Side-chain substitutions at an antibody interface with ThiS

A leucine in a loop of the clostridial thiamine biosynthesis protein ThiS was the most distinctive residue of the site, meeting the starting antibody Fv through both its side chain and its backbone. Beside it lay a strand surface of aliphatic residues, bordered by charged ones. All structures and binding effects described here were predicted by computation, and none was measured.

Target sequence: MITVNGREIDYNTGMTVIDALKAAGESADAMTLVVVDGKLLPCGQPYMEPLADGARIKLLPIISGG

Starting Fv: VH: EVKLQESGAELVKPGASVKLSCKASGYTAPYYEMDWVKQRPGQGLEWIGNILTGYNIINYNEKFKNKATLTVDTSSSTAYMQLSSLTSDDSAVYYCARLDLPTDPRADTRDHFWGQGTSVTVSS VL: DIVMTQSQKFMSTSVGDRVSITCKASQNIGDDVSWYQQKPGKSPKPLIYWASKRYTGVPDRFTGSRSGTDFTLTISNVQSEDLADYFCEQDNYTTSTFGAGTKLELK

The two are predicted to dock like this:
Amino acid sequence: MITVNGREIDYNTGMTVIDALKAAGESADAMTLVVVDGKLLPCGQPYMEPLADGARIKLLPIISGG
Amino acid sequence: EVKLQESGAELVKPGASVKLSCKASGYTAPYYEMDWVKQRPGQGLEWIGNILTGYNIINYNEKFKNKATLTVDTSSSTAYMQLSSLTSDDSAVYYCARLDLPTDPRADTRDHFWGQGTSVTVSS
Amino acid sequence: DIVMTQSQKFMSTSVGDRVSITCKASQNIGDDVSWYQQKPGKSPKPLIYWASKRYTGVPDRFTGSRSGTDFTLTISNVQSEDLADYFCEQDNYTTSTFGAGTKLELK
């Protein structure tokens, strides 16, 4: 099981962050921080590494004052 | 070890403003969440807001958006909270709390630190 | 907004017992729950994050669990130093909500 902002998604071996976002109906752009298991992903590069089962993904919009 | 040192107790008059500080020592991580929490005497914990440093993302509890202003000076590792238009309802202990956001994919611990609290007393 | 309800304001126990403190979220929040211990005059001490993970240094007699929107902090083999207030918290980096707290007392 993977979560994206608390929404549960079925885990498949080899699943990436991009795959999980698609399955959750989400997307991330240059104005979105991605946190996986409490760790901040590098900005400016596509994240291609497979997720572990049980990964927790949070999307944080970069919006001042929000 | 990381320590959060909050500023000293404040005795202030109604209508004034106060600026509380929270200084981190013994630390190097560039990204973290700094939260502020209110606790009135004999009451529970109430989240005021946070700032995610490195990206200047600031979130407020709606209840406090016209009461509190959060800032961070990264060069001095100090977070600040200004409380404005003080009333007796603002008399409380105020905590800062820091949650680190590591970028190292091998990090497997969660580091969450709390300050000792700052007492603010608003008296006429 | 998300509400975290701790329905028991006080719970009585004895040293050596097992006690369970409950917290209910008003909506599905996944595992975004933390538990804290607070003793009089002290700042809160983090115990549990992501519903069930212990912070480093927290004794293993403290366990967290989730069933849907119901969250439980269980203290096995209660010690006298465990008498404190306990708070649950929902936190998702952009908002946070605390429960009202549960005071654990000796019978």

Numbering runs sequentially along each chain. Antibody residues are identified as heavy-chain or light-chain, and the partners they contacted all belong to the target. Each candidate was built on and compared with the reference, the best design up to that point.

1. The first candidate carried heavy-chain Tyr31Trp/Asp100Asn/Thr103Leu/Ala107Gln. Tyr31 and Thr103 had rested against that leucine, target Leu40, while Ala107 lay against Lys39 and hydrogen-bonded to it through its backbone. Asp100 had no lasting contact. The calculation strongly disfavored the combination. No reliable binding mode emerged, so crowding by three larger side chains around the target loop was only a conjecture.

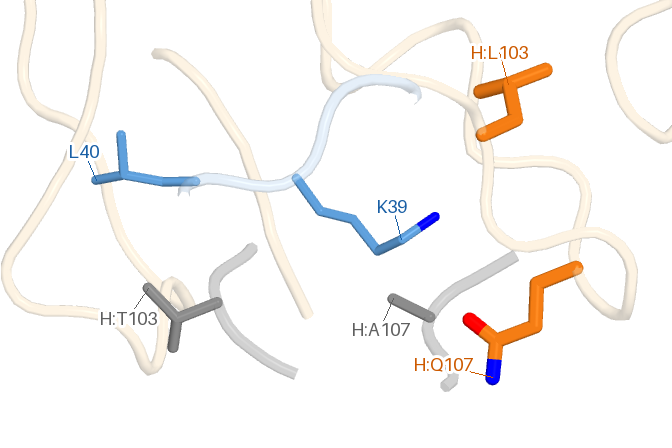
Heavy-chain Thr103Leu/Ala107Gln near target Lys39 and Leu40, overlaid on the earlier design's pose, with old side chains gray, new ones orange and target residues blue. Each close-up shows one of several predicted models, with close polar atoms joined by dashes; the description keeps to bonds found in a majority of the models.

2. Heavy-chain Tyr31Arg/Ile58Val/Pro105Glu replaced the ring on Leu40 and two marginal residues, Ile58 near Gly65 and Gly66, and Pro105 near Lys39. The predicted effect was negative. The complex could not be modelled with confidence, although a charged arginine would be expected to suit a leucine less well than an aromatic ring does.

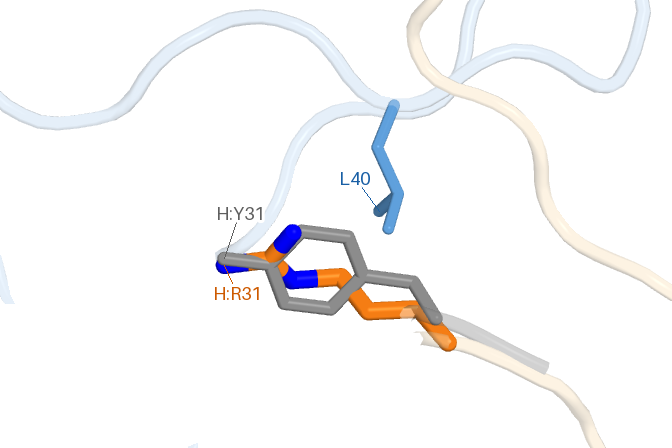
Heavy-chain Tyr31Arg beside target Leu40.

3. Heavy-chain Arg110Gln accompanied light-chain Gly30Ala/Asn92Asp/Thr94Gln. Arg110 had no regular partner, Gly30 grazed target Gly6, and Asn92 and Thr94 only just reached Leu60. This candidate was favored by the calculation and became the reference. Ala30 now sat against Gly6 and Gln94 against Leu60, Asp92 lightly touched Lys58 and Leu60, and Gln110 remained unengaged. The added carbon atoms probably filled small gaps, and the new acid may have complemented the lysine.

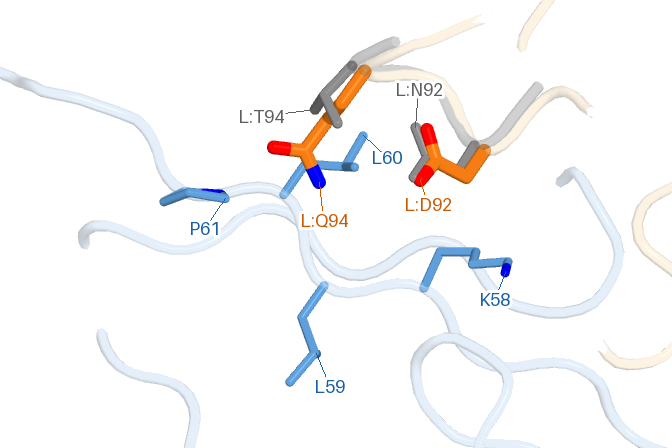
Light-chain Thr94Gln/Asn92Asp with target Lys58, Leu59, Leu60 and Pro61.

4. Heavy-chain Tyr31Leu/Tyr55Trp was combined with light-chain Asp31Tyr. Heavy-chain Tyr31 had covered Leu40, Tyr55 had spanned Leu33, Leu40 and Ile62, and light-chain Asp31 had formed a salt bridge with Arg56. The calculation disfavored these substitutions. Leu31 scarcely reached Leu40, Trp55 kept both leucines but lost Ile62, and the new light-chain tyrosine merely brushed Glu8. Poorer packing and the missing ion pair could each have contributed.

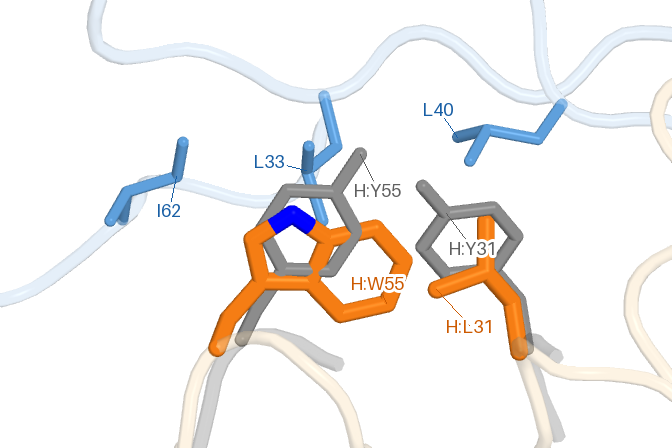
Heavy-chain Tyr55Trp/Tyr31Leu with target Leu33, Leu40 and Ile62.

5. In heavy-chain Tyr31Asn/Ile57Val/Asp104Gly, the outgoing residues were the tyrosine on Leu40, an isoleucine against Leu33 and Ile62, and an aspartate at the fringe of Lys39. The predicted effect was strongly negative, and no dependable complex was obtained. Smaller side chains may have left the hydrophobic patch poorly covered, and glycine may have loosened CDR-H3.

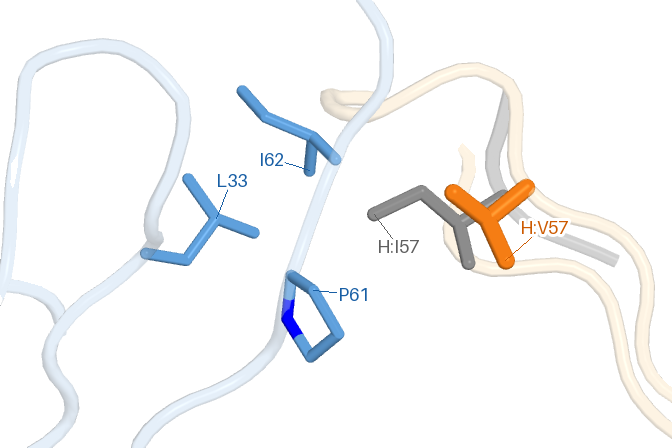
Heavy-chain Ile57Val near target Leu33, Pro61 and Ile62, overlaid on the earlier design's pose.

6. Of the positions in heavy-chain Thr28Ser/Ala107Ile/Asp108Thr, only Ala107 had engaged the target, through packing and a backbone hydrogen bond at Lys39. The predicted effect was positive, and the candidate was adopted as the reference. Ile107 kept the hydrogen bond without the packing, while Ser28 and Thr108 made no persistent contact. The contacts therefore did not explain the gain.

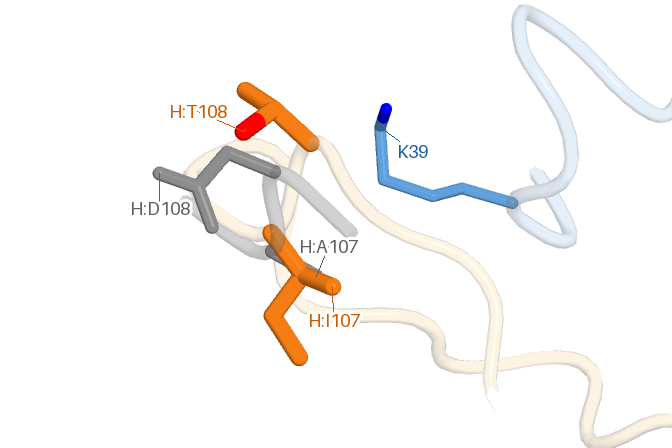
Heavy-chain Ala107Ile/Asp108Thr with target Lys39.

7. Heavy-chain Tyr55Trp/Ile107Phe was paired with light-chain Asp31Ser/Trp50Tyr. Tyr55 had contacted Leu33, Leu40 and Ile62, and Ile107 had hydrogen-bonded to Lys39. Asp31 had been salt-bridged to Arg56, and Trp50 had lain against Asp37 and Arg56. The set was heavily disfavored. Trp55 and Tyr50 preserved the packing, and Tyr50 added hydrogen bonds to Arg56 and the backbone of Asp37 and Gly38. Light-chain Asn28 also bonded to Glu8, as light-chain Ala30 shifted from Gly6 to Thr3. However, Phe107 and Ser31 only skimmed their former partners, suggesting that the new bonds could not offset the lost hydrogen bond and salt bridge.

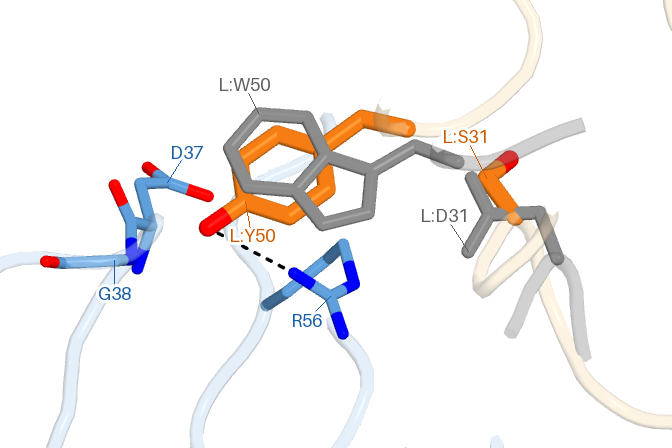
Light-chain Trp50Tyr/Asp31Ser with target Asp37, Gly38 and Arg56.

8. Heavy-chain Tyr55Phe/Thr103Glu/Ile107Lys altered the ring on Leu33, Leu40 and Ile62, a threonine by now only grazing Leu40, and the residue bonded to Lys39. The predicted effect was essentially neutral, and the reference stood. Phe55 lost Ile62, Glu103 packed against Leu40, and Lys107 maintained the backbone hydrogen bond. The packing changes may have cancelled, and position 107 appeared to tolerate a very different side chain.

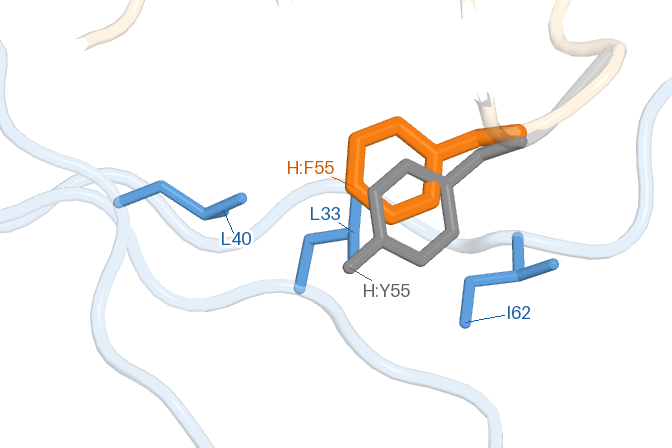
Heavy-chain Tyr55Phe with target Leu33, Leu40 and Ile62.

9. Heavy-chain Ile107Ala and light-chain Ala30Gly/Asp92Asn/Gln94Thr restored starting residues. Ile107 had bonded to Lys39, Ala30 and Gln94 had rested on Gly6 and Leu60 respectively, and Asp92 had bordered Lys58 and Leu60. The calculation disfavored the reversion by a wide margin. Ala107 kept the bond and regained its packing, and heavy-chain Tyr55 picked up Cys43. By contrast, Gly30 disengaged, Asn92 lost Lys58, and Thr94 hardly touched Leu60, which pointed to the light-chain group as the likelier cause.

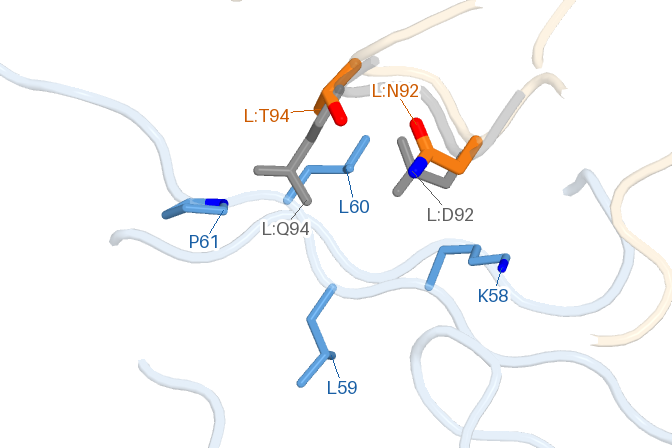
Light-chain Gln94Thr/Asp92Asn with target Lys58, Leu59, Leu60 and Pro61.

10. Heavy-chain Tyr31His/Pro105Tyr was joined by light-chain Asp32Tyr. Tyr31 had lain on Leu40, Pro105 had skirted Lys39, and Asp32 had formed salt bridges with Arg56 and Lys58. A large negative effect was predicted. His31 and Tyr105 made similar contacts to their predecessors, but Tyr32 only glanced off Thr3, Gly6, Arg56, Ile57 and Lys58. Elsewhere in the light chain, Asp31 packed against Arg56, while Lys58 gained a salt bridge from Asp92 and a hydrogen bond from Gln94. These apparently did not make up for an acid placed between two basic residues.

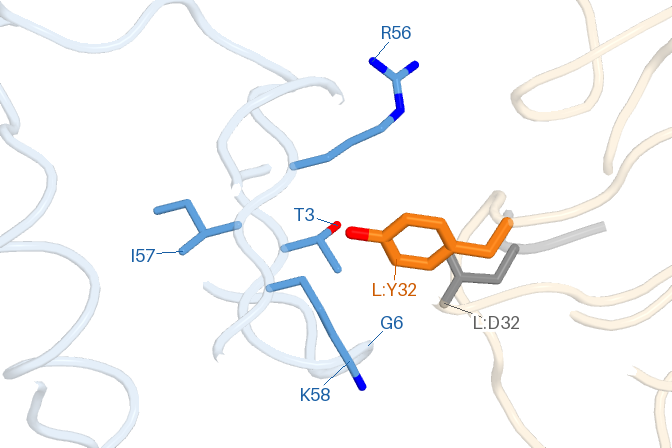
Light-chain Asp32Tyr with target Thr3, Gly6, Arg56, Ile57 and Lys58.

11. This candidate combined heavy-chain Leu52Ser/Asp100Thr/Pro102Asn with light-chain Tyr93Asn. Leu52 and Asp100 had been marginal to Leu60 and Gly38 respectively, Pro102 had shared a backbone-to-backbone hydrogen bond with Leu40, and Tyr93 had covered Val35, Lys58 and Leu60. It was strongly disfavored by the calculation. No trustworthy pose was found, though losing a broad aromatic contact and a loop-stiffening proline offered plausible explanations.

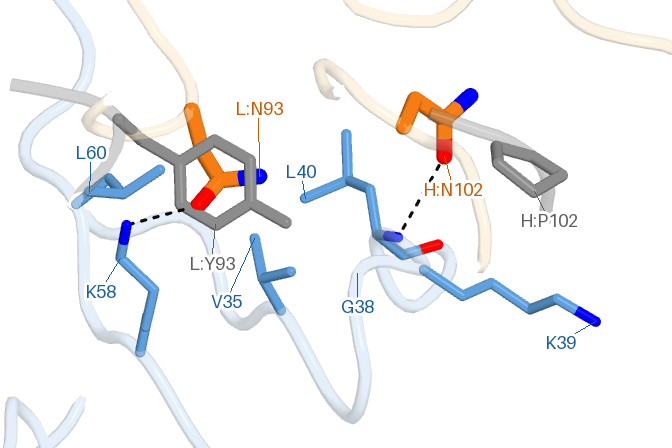
Light-chain Tyr93Asn and heavy-chain Pro102Asn with target Val35, Gly38, Lys39, Leu40, Lys58 and Leu60.

12. Heavy-chain Glu33Phe/Asp111Pro and light-chain Ile29Val affected residues that had no stable target contact. The calculation favored them, and the candidate became the reference. Phe33 lightly touched Leu60, while Pro111 and Val29 stayed clear of the target. Heavy-chain Leu101 gained packing against Val35, although heavy-chain Ile57 lost Leu33. The benefit was probably indirect, perhaps from removing charge beside a nonpolar surface or from reshaping CDR-H3.

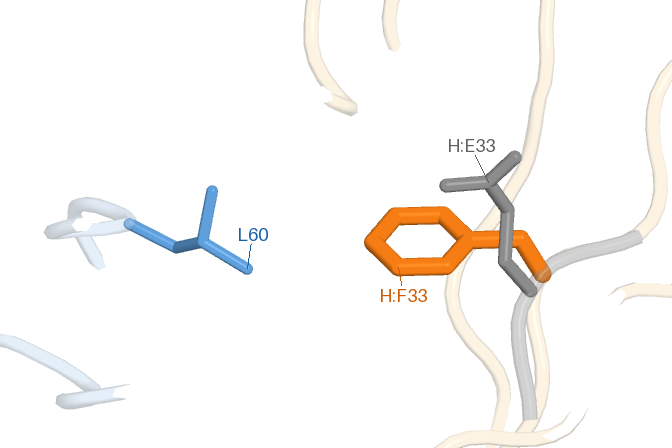
Heavy-chain Glu33Phe near target Leu60.

13. Heavy-chain Tyr31Phe/Phe33Leu/Pro102Phe exchanged the ring on Leu40, the ring bordering Leu60, and the proline bonded to the Leu40 backbone. Here the predicted effect was negative. Phe31 and Phe102 preserved the earlier interactions, but the leucine at position 33 made no steady contact, and heavy-chain Leu101 parted from Val35. Phe33 or Pro102 may thus have helped to position Leu101, although a role for the Tyr31 hydroxyl was not excluded.

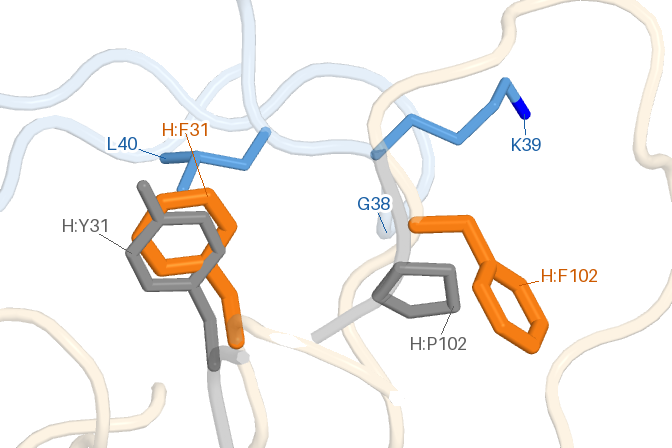
Heavy-chain Pro102Phe/Tyr31Phe with target Gly38, Lys39 and Leu40.

14. Heavy-chain Leu52Ile/Pro102Leu was tested with light-chain Asp92Thr/Tyr93Asn. Leu52 had grazed target Leu33, Pro102 had bonded to Leu40, Asp92 had bordered Lys58, and Tyr93 had spanned Val35, Lys58 and Leu60. The candidate was disfavored. Ile52 packed against Leu60, Thr92 made a backbone hydrogen bond to Lys58, and Leu102 kept its bond, added another to Gly38, and lay against Gly38 and Lys39. Heavy-chain Gln110 also reached Gly38, but light-chain Trp50 left that residue and heavy-chain Thr103 left Leu40. Asn93 merely brushed Asn5, so the loss of the tyrosine's broad coverage probably outweighed the gains.

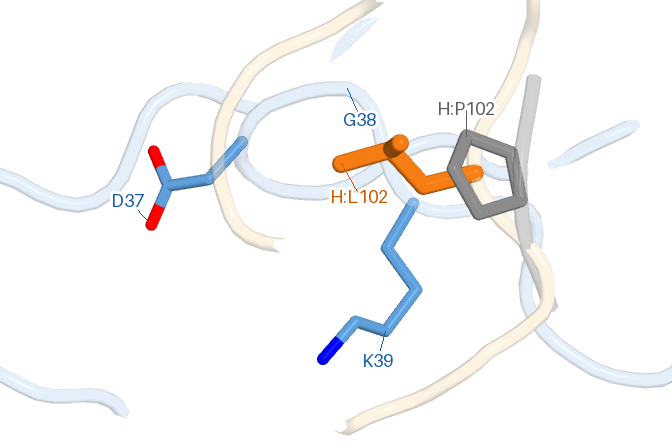
Heavy-chain Pro102Leu with target Asp37, Gly38 and Lys39.

15. Heavy-chain Ile57Tyr/Ile107Pro was combined with light-chain Asp32Arg/Asp92Leu. Ile57 had rested on Ile62, Ile107 had bonded to Lys39, Asp32 had been salt-bridged to Lys58, and Asp92 had lain at that lysine's edge. The predicted effect was large and negative, with no credible binding mode. Removing both acids and placing an arginine near Lys58 may have turned attraction into repulsion.

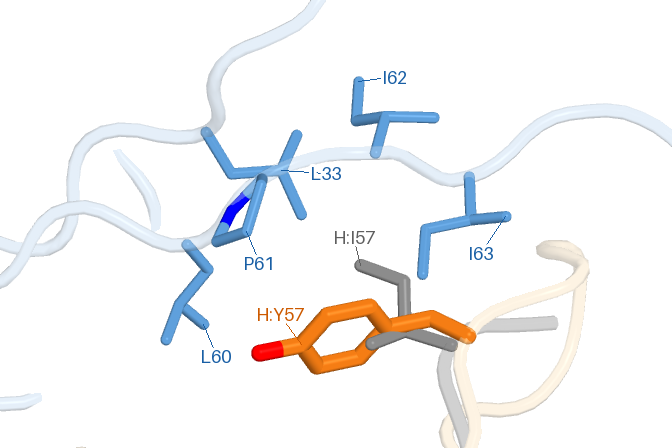
Heavy-chain Ile57Tyr near target Leu33, Leu60, Pro61, Ile62 and Ile63, overlaid on the earlier design's pose.

16. Heavy-chain Ile107Ala/Pro111Asn was paired with light-chain Gln94Val. Ile107 had bonded to Lys39, Pro111 had lacked a partner, and Gln94 had lain against Leu60. The calculation showed no appreciable preference, leaving the reference unchanged. Ala107 both bonded to and packed against Lys39, Asn111 stayed unengaged, and Val94 scarcely met Leu60. Unless opposing effects cancelled, none of the replaced side chains was essential, which hinted that light-chain Ala30 or Asp92 had mattered more in candidate 9.

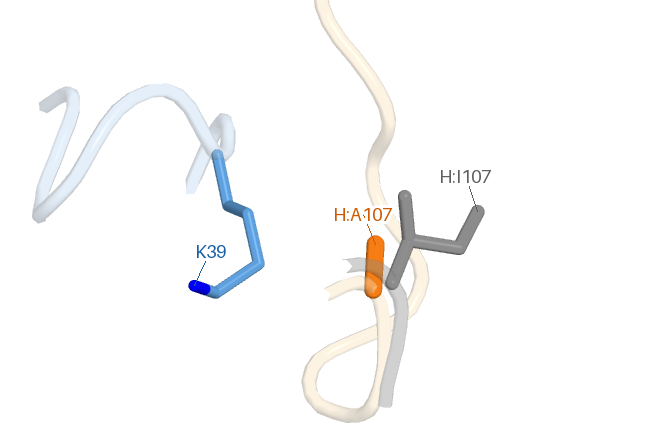
Heavy-chain Ile107Ala with target Lys39.

Candidate 12 was the best design overall. It carried heavy-chain Thr28Ser/Glu33Phe/Ala107Ile/Asp108Thr/Arg110Gln/Asp111Pro and light-chain Ile29Val/Gly30Ala/Asn92Asp/Thr94Gln. The calculation strongly favored it over the starting Fv, although confidence in its modelled interface was moderate.

Final Fv: VH: EVKLQESGAELVKPGASVKLSCKASGYSAPYYFMDWVKQRPGQGLEWIGNILTGYNIINYNEKFKNKATLTVDTSSSTAYMQLSSLTSDDSAVYYCARLDLPTDPRITTQPHFWGQGTSVTVSS VL: DIVMTQSQKFMSTSVGDRVSITCKASQNVADDVSWYQQKPGKSPKPLIYWASKRYTGVPDRFTGSRSGTDFTLTISNVQSEDLADYFCEQDDYQTSTFGAGTKLELK

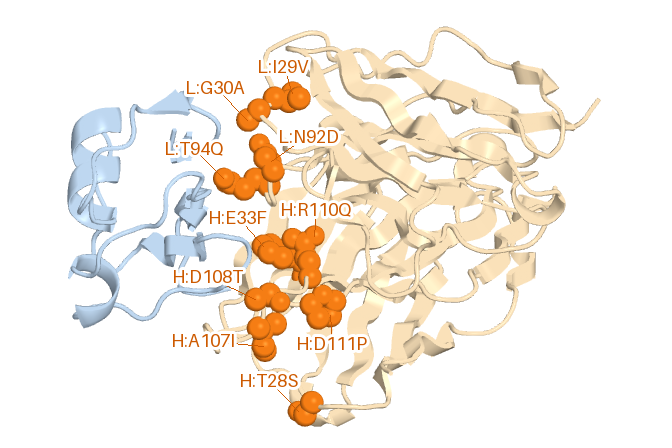
The whole final complex, with the target pale blue, the Fv pale orange, and side chains that differ from the start shown as orange spheres.

The predictions favored broad nonpolar coverage of this target. Heavy-chain Tyr31, Leu101 and Thr103 gathered around Leu40, with Leu101 also reaching Val35. Heavy-chain Tyr55 covered Leu33 and, together with Ile57, Ile62. Light-chain Tyr93 spanned Val35, Lys58 and Leu60, and light-chain Trp50 lay against Asp37, Gly38 and Arg56. At the margins, the preferred design had a small methyl group, light-chain Ala30, against Gly6 and a longer side chain, light-chain Gln94, against Leu60.

The favored polar features were backbone hydrogen bonds from heavy-chain Pro102 to Leu40 and from heavy-chain position 107 to Lys39, the latter compatible with alanine, isoleucine or lysine. The basic edge formed by Arg56 and Lys58 suited acidic partners, above all light-chain Asp32, whose salt bridge to Lys58 persisted in the final model.

Because substitutions were always tested in groups, no single one was shown to be responsible for an outcome. With that reservation, the predictions argued against replacing heavy-chain Tyr31 or Pro102, shrinking light-chain Tyr93 to asparagine, or removing the acids at light-chain positions 31, 32 and 92, even when new hydrogen bonds appeared in exchange.